# Reshaping a minibinder's sheet against an ArsR family regulator

The starting design is an 80-residue minibinder that lays a five-stranded sheet and its loops against an ArsR family transcriptional regulator from Microbacteriaceae. All structures and binding outcomes here are computed, not measured.

Target: MTHPFEVLAEPIRRRIVEVLAVGEHSAGQLADVIGHEFAVGRTSVSHHLRTLRDNDFVIVAVELSSRLYRLNPEALDQLDESVASLFDLWDQRYGYRYDRDPLPPESTTPRRSHRLHGEGSRLRRQAGMDPWQSR

Starting binder: GNYEYKFEVENKDGEIIKVEIGRHYNEIIINILVTEEQAKKIIEKIKKKFGDKVEIERDWKPYPDGTVWYTIFLDLKKLQ

Predicted complex (target, then binder):
């Protein structure tokens, strides 16, 4: 149970995700490309693949007793949600509070469809559902 | 800590097996370059000793000589 930011803090894992974003690969193909690029051994690449799999960043498809790795699109959604949460906090920092400042706030209900494949779309809270705004 | 070693071993039939073994945090990872017949023997021994505490992965494409990489994952937390 590792936060998506922590999973991708490792440069090797970020690069594996980039490679898999454009196509599925076997562990051996990844070991060749990533191992050469980062000057690391096969077991290091295998370890990072397992970390990515265990944190739902990659999906393993079994084909003819072999394994092919592909990017899990759910992980991209989790990354978007993590970034959106930061934007929600950022938007609230200048929000209007009736008891603090005559100037206005504030956001609405989070929406996943508000995002366009990693674009910086932000979730909005509906006014009535945000106790902070309803003060 | 983390380490990785590469070597070759000779089995009792005189066959050479390339081995890469490393430890990465709480996991031991062993990559072996073997034929399917060699893999069958090795995997049987490993599963007999560790049961479901080990995971084994076969790479996709064998080399022209019939060898293929297998990866053996041993999670040290499961061994306790």
């Amino acid at each position: 149970m590792t936060h998506p930011f922590e999973v991708l803090a490792e440069p090797i894992r970020r690069r594996i995700v980039e490679v898999l974003a454009v196509g599925e690969h076997s562990a051996g193909q990844l070991a060749d490309v990533i191992g050469h690029e980062f000057a690391v051994g096969r077991t290091s690449v295998s370890h990072h693949l397992r970390t990515l799999r265990d944190n739902d960043f990659v999906i393993v498809a079994v084909e003819l007793s072999s394994r092919l790795y592909r990017l899990n699109p759910e992980a991209l959604d989790q990354l978007d949600e993590s970034v959106a949460s930061l934007f929600d906090l950022w938007d609230q920092r200048y929000g209007y509070r009736y008891d603090r400042d005559p100037l206005p706030p504030e956001s609405t209900t989070p929406r996943r469809s508000h995002r366009l494949h990693g674009e910086g779309s932000r979730l909005r809270r509906q006014a009535g559902m945000d106790p902070w705004q309803s003060r | 800590g983390n380490y990785e070693y590469k070597f070759e071993v000779e089995n009792k039939d005189g066959e050479i097996i390339k081995v890469e073994i490393g430890r990465h945090y709480n996991e031991i990872i062993i990559n072996i370059l073997v034929t399917e017949e060699q893999a069958k023997k090795i995997i049987e021994k490993i599963k007999k000793k560790f049961g479901d505490k080990v995971e084994i992965e076969r790479d996709w494409k064998p080399y022209p000589d019939g060898t293929v990489w297998y990866t053996i994952f041993l999670d040290l937390k499961k061994l306790q």

The sheet covers the target helix carrying Arg42, Thr43, Ser46, His47, Arg50 and Arg53, while its edge and an adjoining loop meet the target's Ser65 to Tyr69. Each variant is built on and compared with the reference, meaning the best design so far. Replacements always refer to the binder.

## 1. p.His24Ser/p.Phe73Tyr

His24 hydrogen-bonds to target Thr43 and lies against Ser44 and His47, while Phe73 rests on target Ser46 and Arg50. From what the model says, the pair likely diminishes binding. No reliable pose emerges, so neither the smaller serine nor the added tyrosine hydroxyl can be singled out.

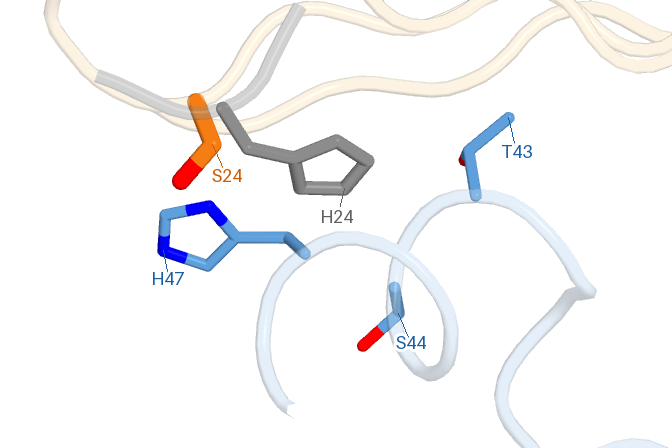
p.His24Ser beside target Thr43, Ser44 and His47, with the old side chain gray, the new one orange and target residues blue. In every panel, a dashed line is a polar contact in that particular model; the text follows the consensus of the predictions, so the two can differ.

## 2. p.Glu20Pro

Glu20, in strand 2, touches target Arg42 and hydrogen-bonds to its backbone. Carrying proline, the complex appears far less stable in the model, with no dependable pose. Proline cannot make that bond and, lacking a backbone NH, probably disturbs the strand too.

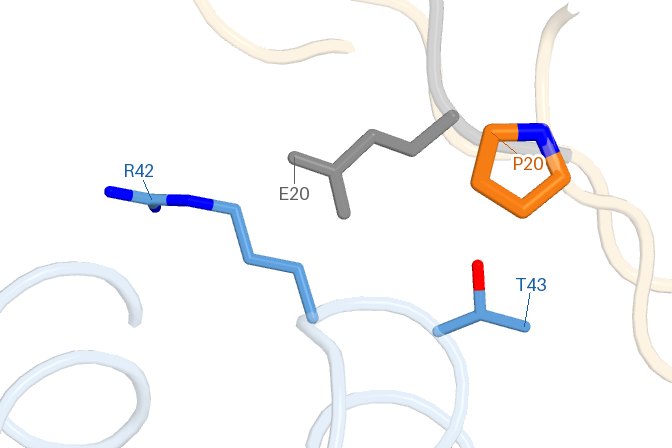
p.Glu20Pro near target Arg42 and Thr43.

## 3. p.Glu4Tyr

Glu4, in strand 1, hydrogen-bonds to the target's Thr43 side chain and the backbone of Arg42 and Thr43. The variant should, by prediction, bind less tightly than the reference. Its placement is uncertain. A carboxylate suits the exposed NH groups at the start of a helix, which tyrosine presumably cannot cap as well.

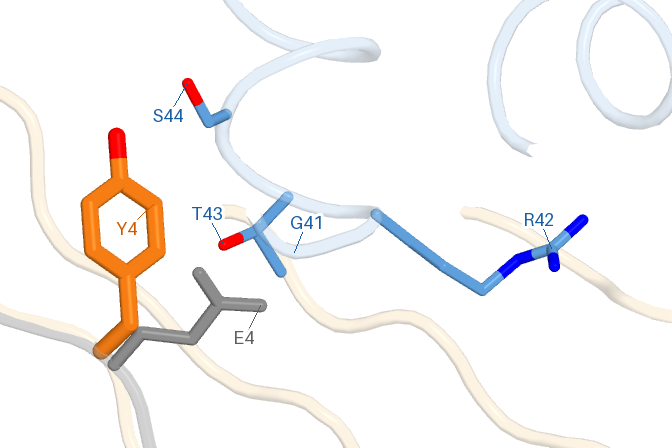
p.Glu4Tyr beside target Gly41 to Ser44.

## 4. p.Arg58Asn

Arg58, in strand 4, touches target Ser65, hydrogen-bonds to Ser66 and pairs backbone to backbone with Arg67. The variant's predicted grip neither tightens nor loosens, and the reference stays. Asn58 only grazes target Arg67, suggesting that the arginine's contacts are dispensable or offset by rearrangements nearby.

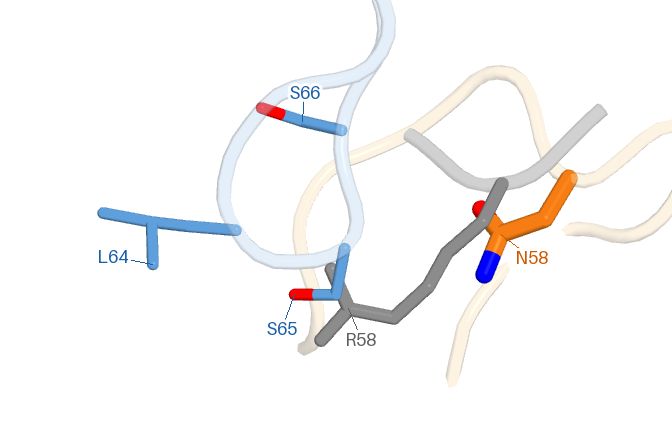
p.Arg58Asn near target Leu64, Ser65 and Ser66.

## 5. p.Arg58Val

The same arginine, lying along target Ser65 to Arg67, now becomes valine. The model says this likely enhances binding, and it becomes the reference. Val58 keeps a backbone hydrogen bond to target Arg67, and binder Trp60 gains bonds to target Ser26 and Ser65. Valine's preference for strands may steady this edge, which asparagine would not do.

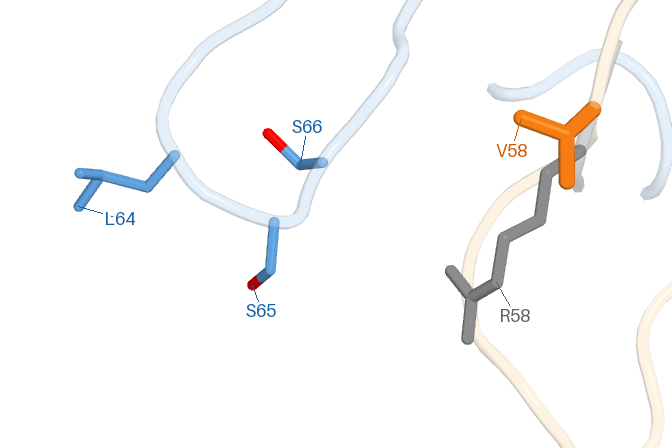
p.Arg58Val near target Leu64, Ser65 and Ser66.

## 6. p.Ile29Val

Ile29, in strand 3, sits against target Thr43, Ser46 and His47. With valine, the modelled complex appears more stable, so the replacement is kept. Val29 still touches Thr43 and His47 but no longer Ser46. Lost contacts do not explain a gain, though one less carbon may let the helix settle more comfortably.

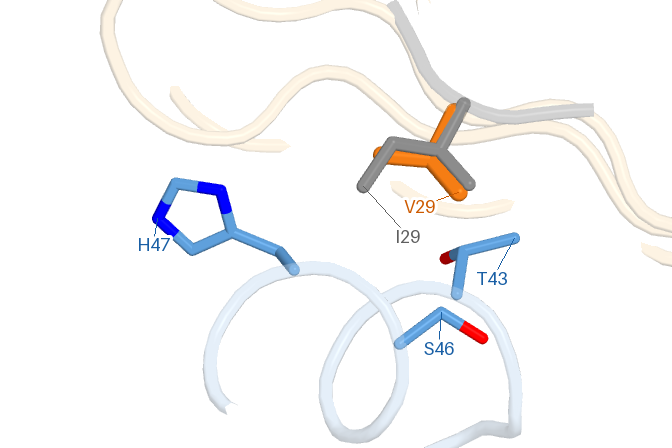
p.Ile29Val facing target Thr43, Ser46 and His47.

## 7. p.Glu4Ile/p.Glu57Gln

Glu4 bonds to the target backbone from Gly41 to Thr43, and Glu57 forms a salt bridge with target Arg53 and a hydrogen bond with Tyr69. This variant is expected to bind far less tightly, and it has no trustworthy pose. Removing both the helix cap and a charge pair is a plausible cause, but their shares are unknown.

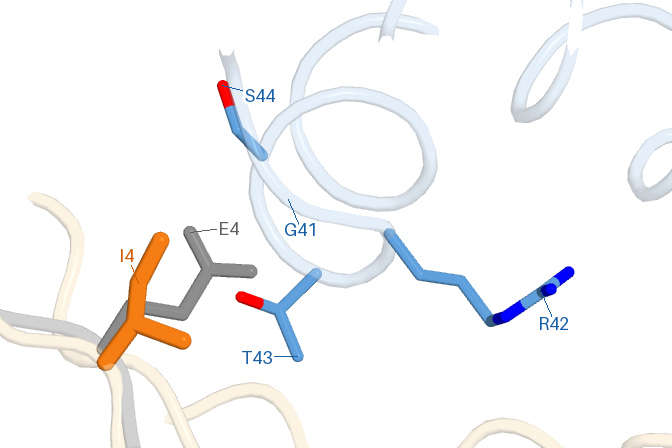
p.Glu4Ile beside target Gly41 to Ser44.

## 8. p.His24Phe/p.Asn31Ser

His24 lies on target Thr43, Ser44 and His47, hydrogen-bonding to the first two. Asn31 touches target Arg42 and bonds to Thr43 and Ser46. The computed grip tightens, and both replacements carry forward. Phe24 covers the same three residues and Ser31 still touches Arg42, but those hydrogen bonds are gone. Shape may matter more than polarity here, although either change could be responsible.

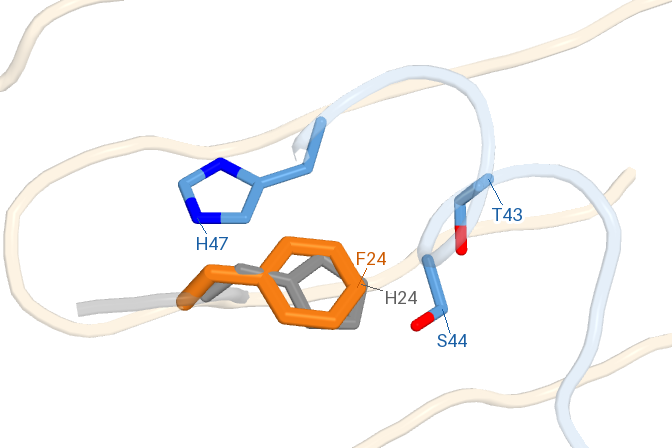
p.His24Phe against target Thr43, Ser44 and His47.

## 9. p.Ile28Val/p.Lys78Glu

Ile28 has no lasting target contact, and Lys78 puts a positive charge near target Arg50. According to the model, the pair likely enhances binding, making it the new reference. Neither new residue steadily touches the target, but salt bridges appear between binder Asp75 and target Arg50, and between binder Asp59 and target Arg42. Relief of charge repulsion is a reasonable explanation, though Val28 may contribute.

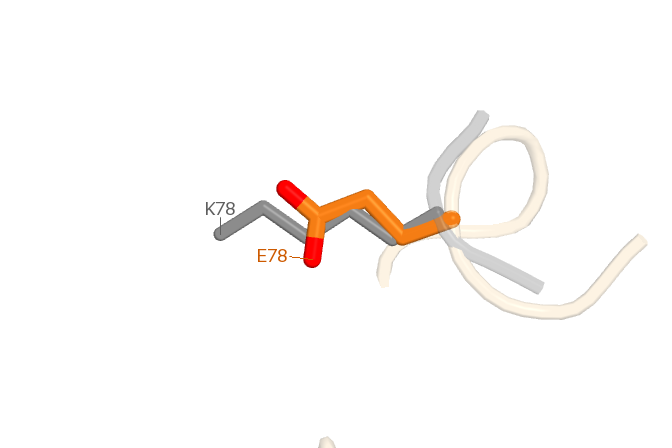
p.Lys78Glu, with no target residue near enough to be drawn.

## 10. p.Glu4Arg/p.Trp60Phe

Glu4 now bonds to target Gly41, Thr43 and Ser44. Trp60, in a loop, lies across target Ser65 to Arg67 and bonds through its backbone to Ser26. Carrying both replacements, the predicted complex appears far less stable. Arg4 finds no steady partner, and Phe60 touches just target Ser26 and Ser66. A positive charge suits the start of a helix poorly, and the smaller ring may add to the loss.

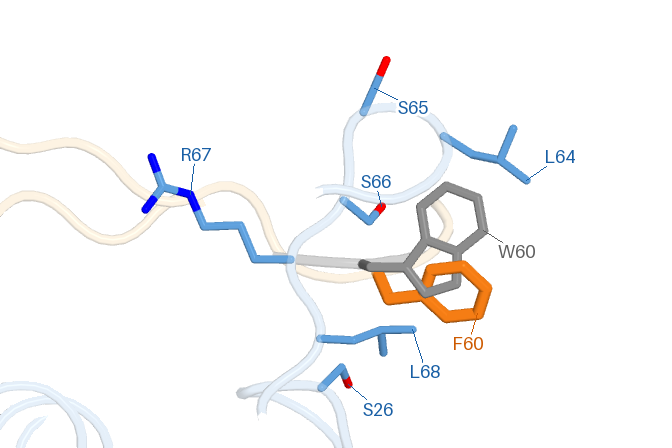
p.Trp60Phe beside target Ser26 and Leu64 to Leu68.

## 11. p.Glu55Ile/p.Glu57Asn

In strand 4, Glu55 forms salt bridges with target Arg50 and Arg53, while Glu57 touches and hydrogen-bonds to target Tyr69. The variant should bind far less tightly, the model indicates. Ile55 merely leans on Arg50, and Asn57 hardly reaches Arg53. Together they strip two negative charges from an arginine-rich surface, the probable cause.

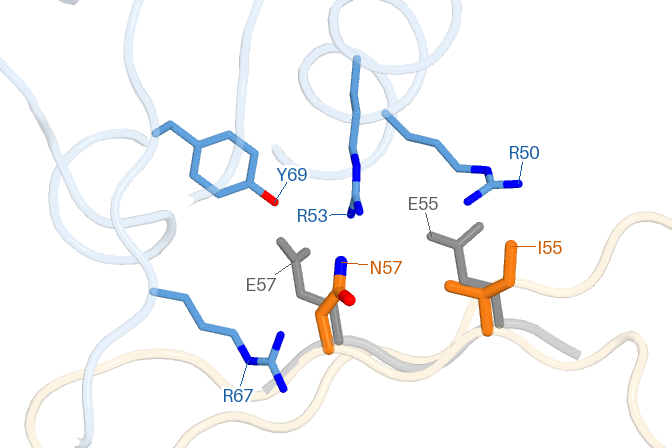
p.Glu55Ile/p.Glu57Asn near target Arg50, Arg53, Arg67 and Tyr69.

## 12. p.Phe73Gln

Phe73, in strand 5, rests on target Ser46 and Arg50. With glutamine, the predicted grip loosens. Gln73 keeps both contacts and even adds a hydrogen bond to the Ser46 backbone. That apparently cannot make up for losing a flat, nonpolar ring against the arginine.

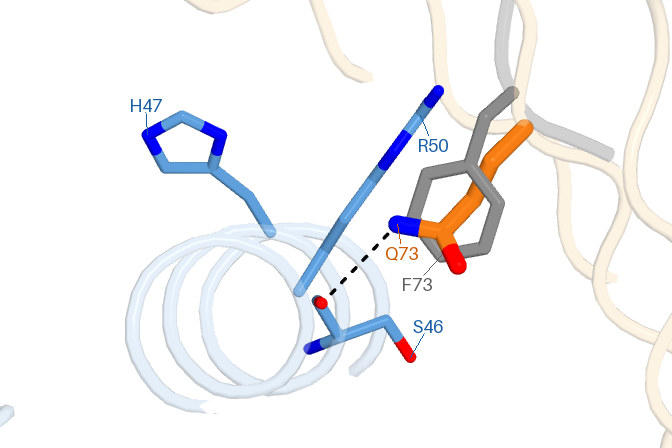
p.Phe73Gln facing target Ser46, His47 and Arg50.

## 13. p.Val29Ile

Val29, now touching only target Thr43, reverts to isoleucine. From what the model says, this likely diminishes binding. Ile29 regains target Ser46 and His47, while binder Trp60 loses target Arg67. As in variant 6, the larger residue touches more but fares worse, which suggests crowding.

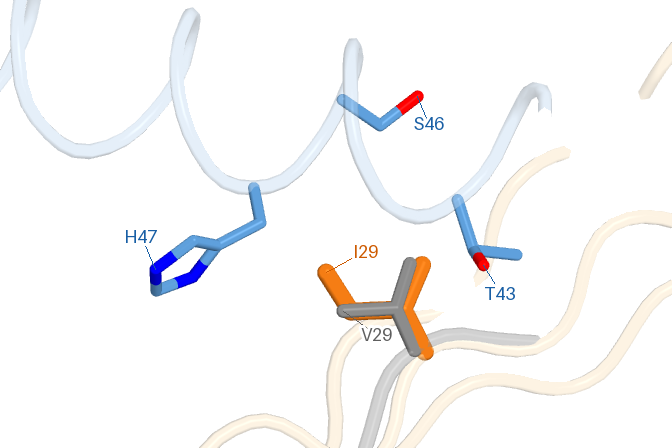
p.Val29Ile facing target Thr43, Ser46 and His47.

## 14. p.Glu55Leu/p.Phe73His

Glu55 pairs with target Arg50 and Arg53, and Phe73 lies on target Ser46 and Arg50. With these replacements, the computed complex appears less stable. Both new residues touch Arg50, and His73 also meets Ser46, but the salt bridges from binder positions 55 and 75 disappear. Binder Glu57 picks up Arg53, perhaps softening the loss. The two replacements' effects cannot be separated.

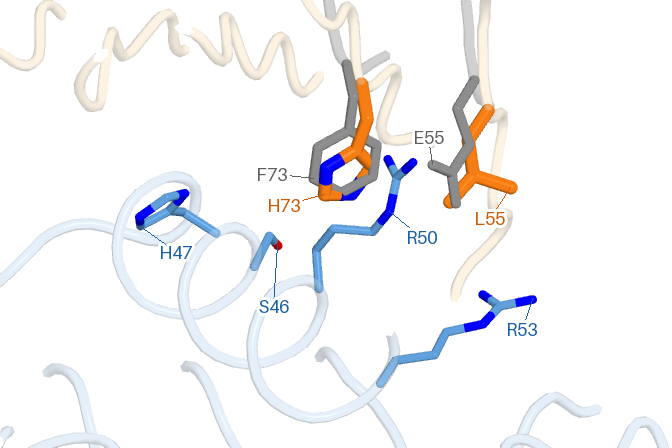
p.Glu55Leu/p.Phe73His near target Ser46, His47, Arg50 and Arg53.

## 15. p.Phe73Ile

Here the ring covering target Ser46 and Arg50 gives way to a branched aliphatic side chain. The variant is predicted to bind less tightly than the reference. Ile73 reaches only Arg50, and binder Asp75 loses its salt bridge to that arginine. Hydrophobicity alone seems insufficient without the ring's shape.

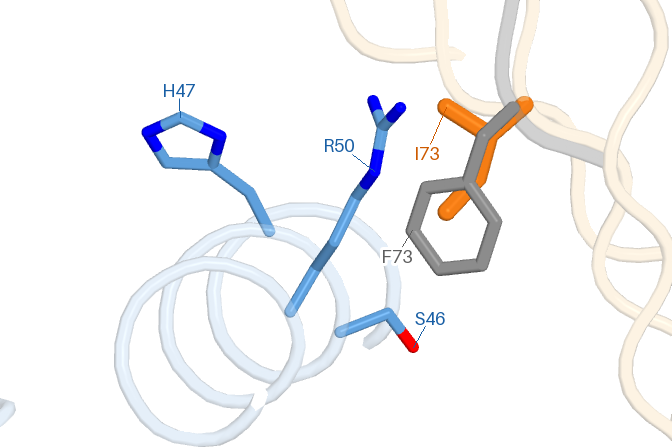
p.Phe73Ile facing target Ser46, His47 and Arg50.

## 16. p.Glu55Lys

Glu55, the partner of target Arg50 and Arg53, has its charge reversed. The modelled grip loosens sharply. Lys55 touches Arg50, but both of this position's salt bridges are lost, and attraction has presumably become repulsion. This single replacement is the clearest evidence that charge matters here.

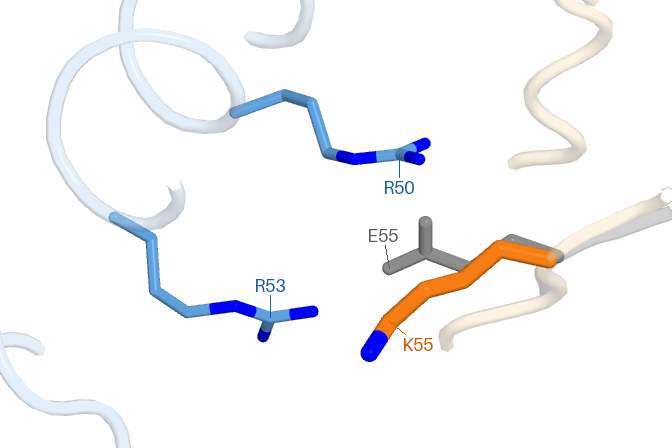
p.Glu55Lys beside target Arg50 and Arg53.

## 17. p.Glu27Asp/p.Asp75Glu

Glu27 touches and hydrogen-bonds to target His47, and both it and Asp75 form salt bridges with target Arg50. The model says that swapping their lengths likely diminishes binding greatly. Neither new residue holds a target contact, the pose shifts, and binder Glu55 also lets go of Arg50. Net charge is unchanged, so carboxylate placement seems to matter at one or both positions.

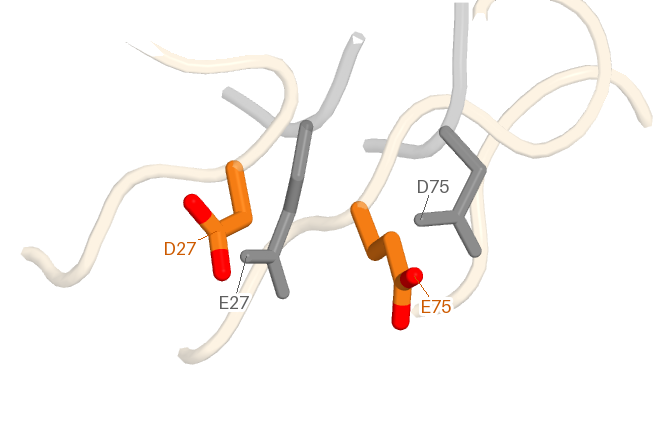
p.Glu27Asp/p.Asp75Glu, with the old binder laid onto the new pose and no target residue near enough to be drawn.

## 18. p.Glu20Ser/p.Phe24Trp

Glu20 bonds to the backbone of target Arg42, and Phe24 covers target Thr43, Ser44 and His47. Carrying this pair, the complex appears less stable in the prediction. Ser20 only brushes Thr43, while Trp24 covers the same residues as before and binder Glu4 shifts away from Ser44. The lost bond, the bulkier ring or both could account for it.

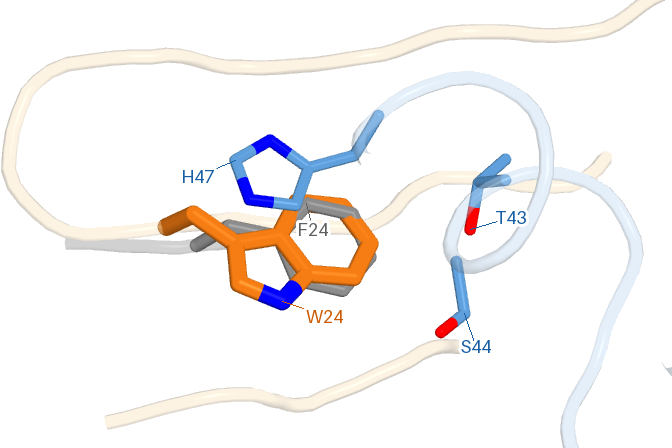
p.Phe24Trp against target Thr43, Ser44 and His47.

## What this target wants

The best design overall is variant 9, which carries p.His24Phe/p.Ile28Val/p.Ile29Val/p.Asn31Ser/p.Arg58Val/p.Lys78Glu. It is predicted to bind far better than the starting design, with a confidently modelled interface.

Final binder: GNYEYKFEVENKDGEIIKVEIGRFYNEVVISILVTEEQAKKIIEKIKKKFGDKVEIEVDWKPYPDGTVWYTIFLDLKELQ

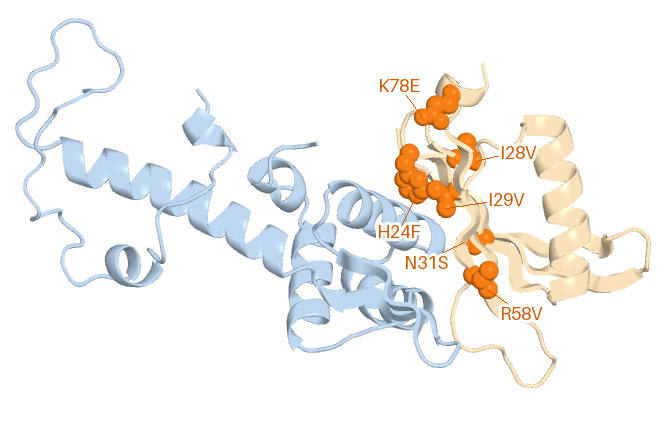
The whole final complex, with the target pale blue, the binder pale orange and side chains that differ from the start as orange spheres.

The predictions favor well-placed acids on the binder. Glu4 and Glu20 engage the start of the target helix around Gly41 to Ser44. Glu27, Glu55 and Asp75 surround target Arg50, with Glu55 also reaching Arg53. Glu57 meets target Tyr69, and Asp59 pairs with target Arg42.

Among these charges, the predictions favor nonpolar residues of fitting size: Phe73 over target Ser46 and Arg50, a compact Val29 against Thr43, and Val58 at the sheet's edge. Phe24 on target Thr43 to His47 and Trp60 on Ser65 to Arg67 also belong to the preferred design, though neither position was changed alone.

They disfavor positive charge near target Arg50, giving up the acid at binder position 4 or 55, proline in strand 2, extra bulk at 29, and swapping the acid lengths at 27 and 75. An added contact or hydrogen bond is not in itself a sign of better predicted binding.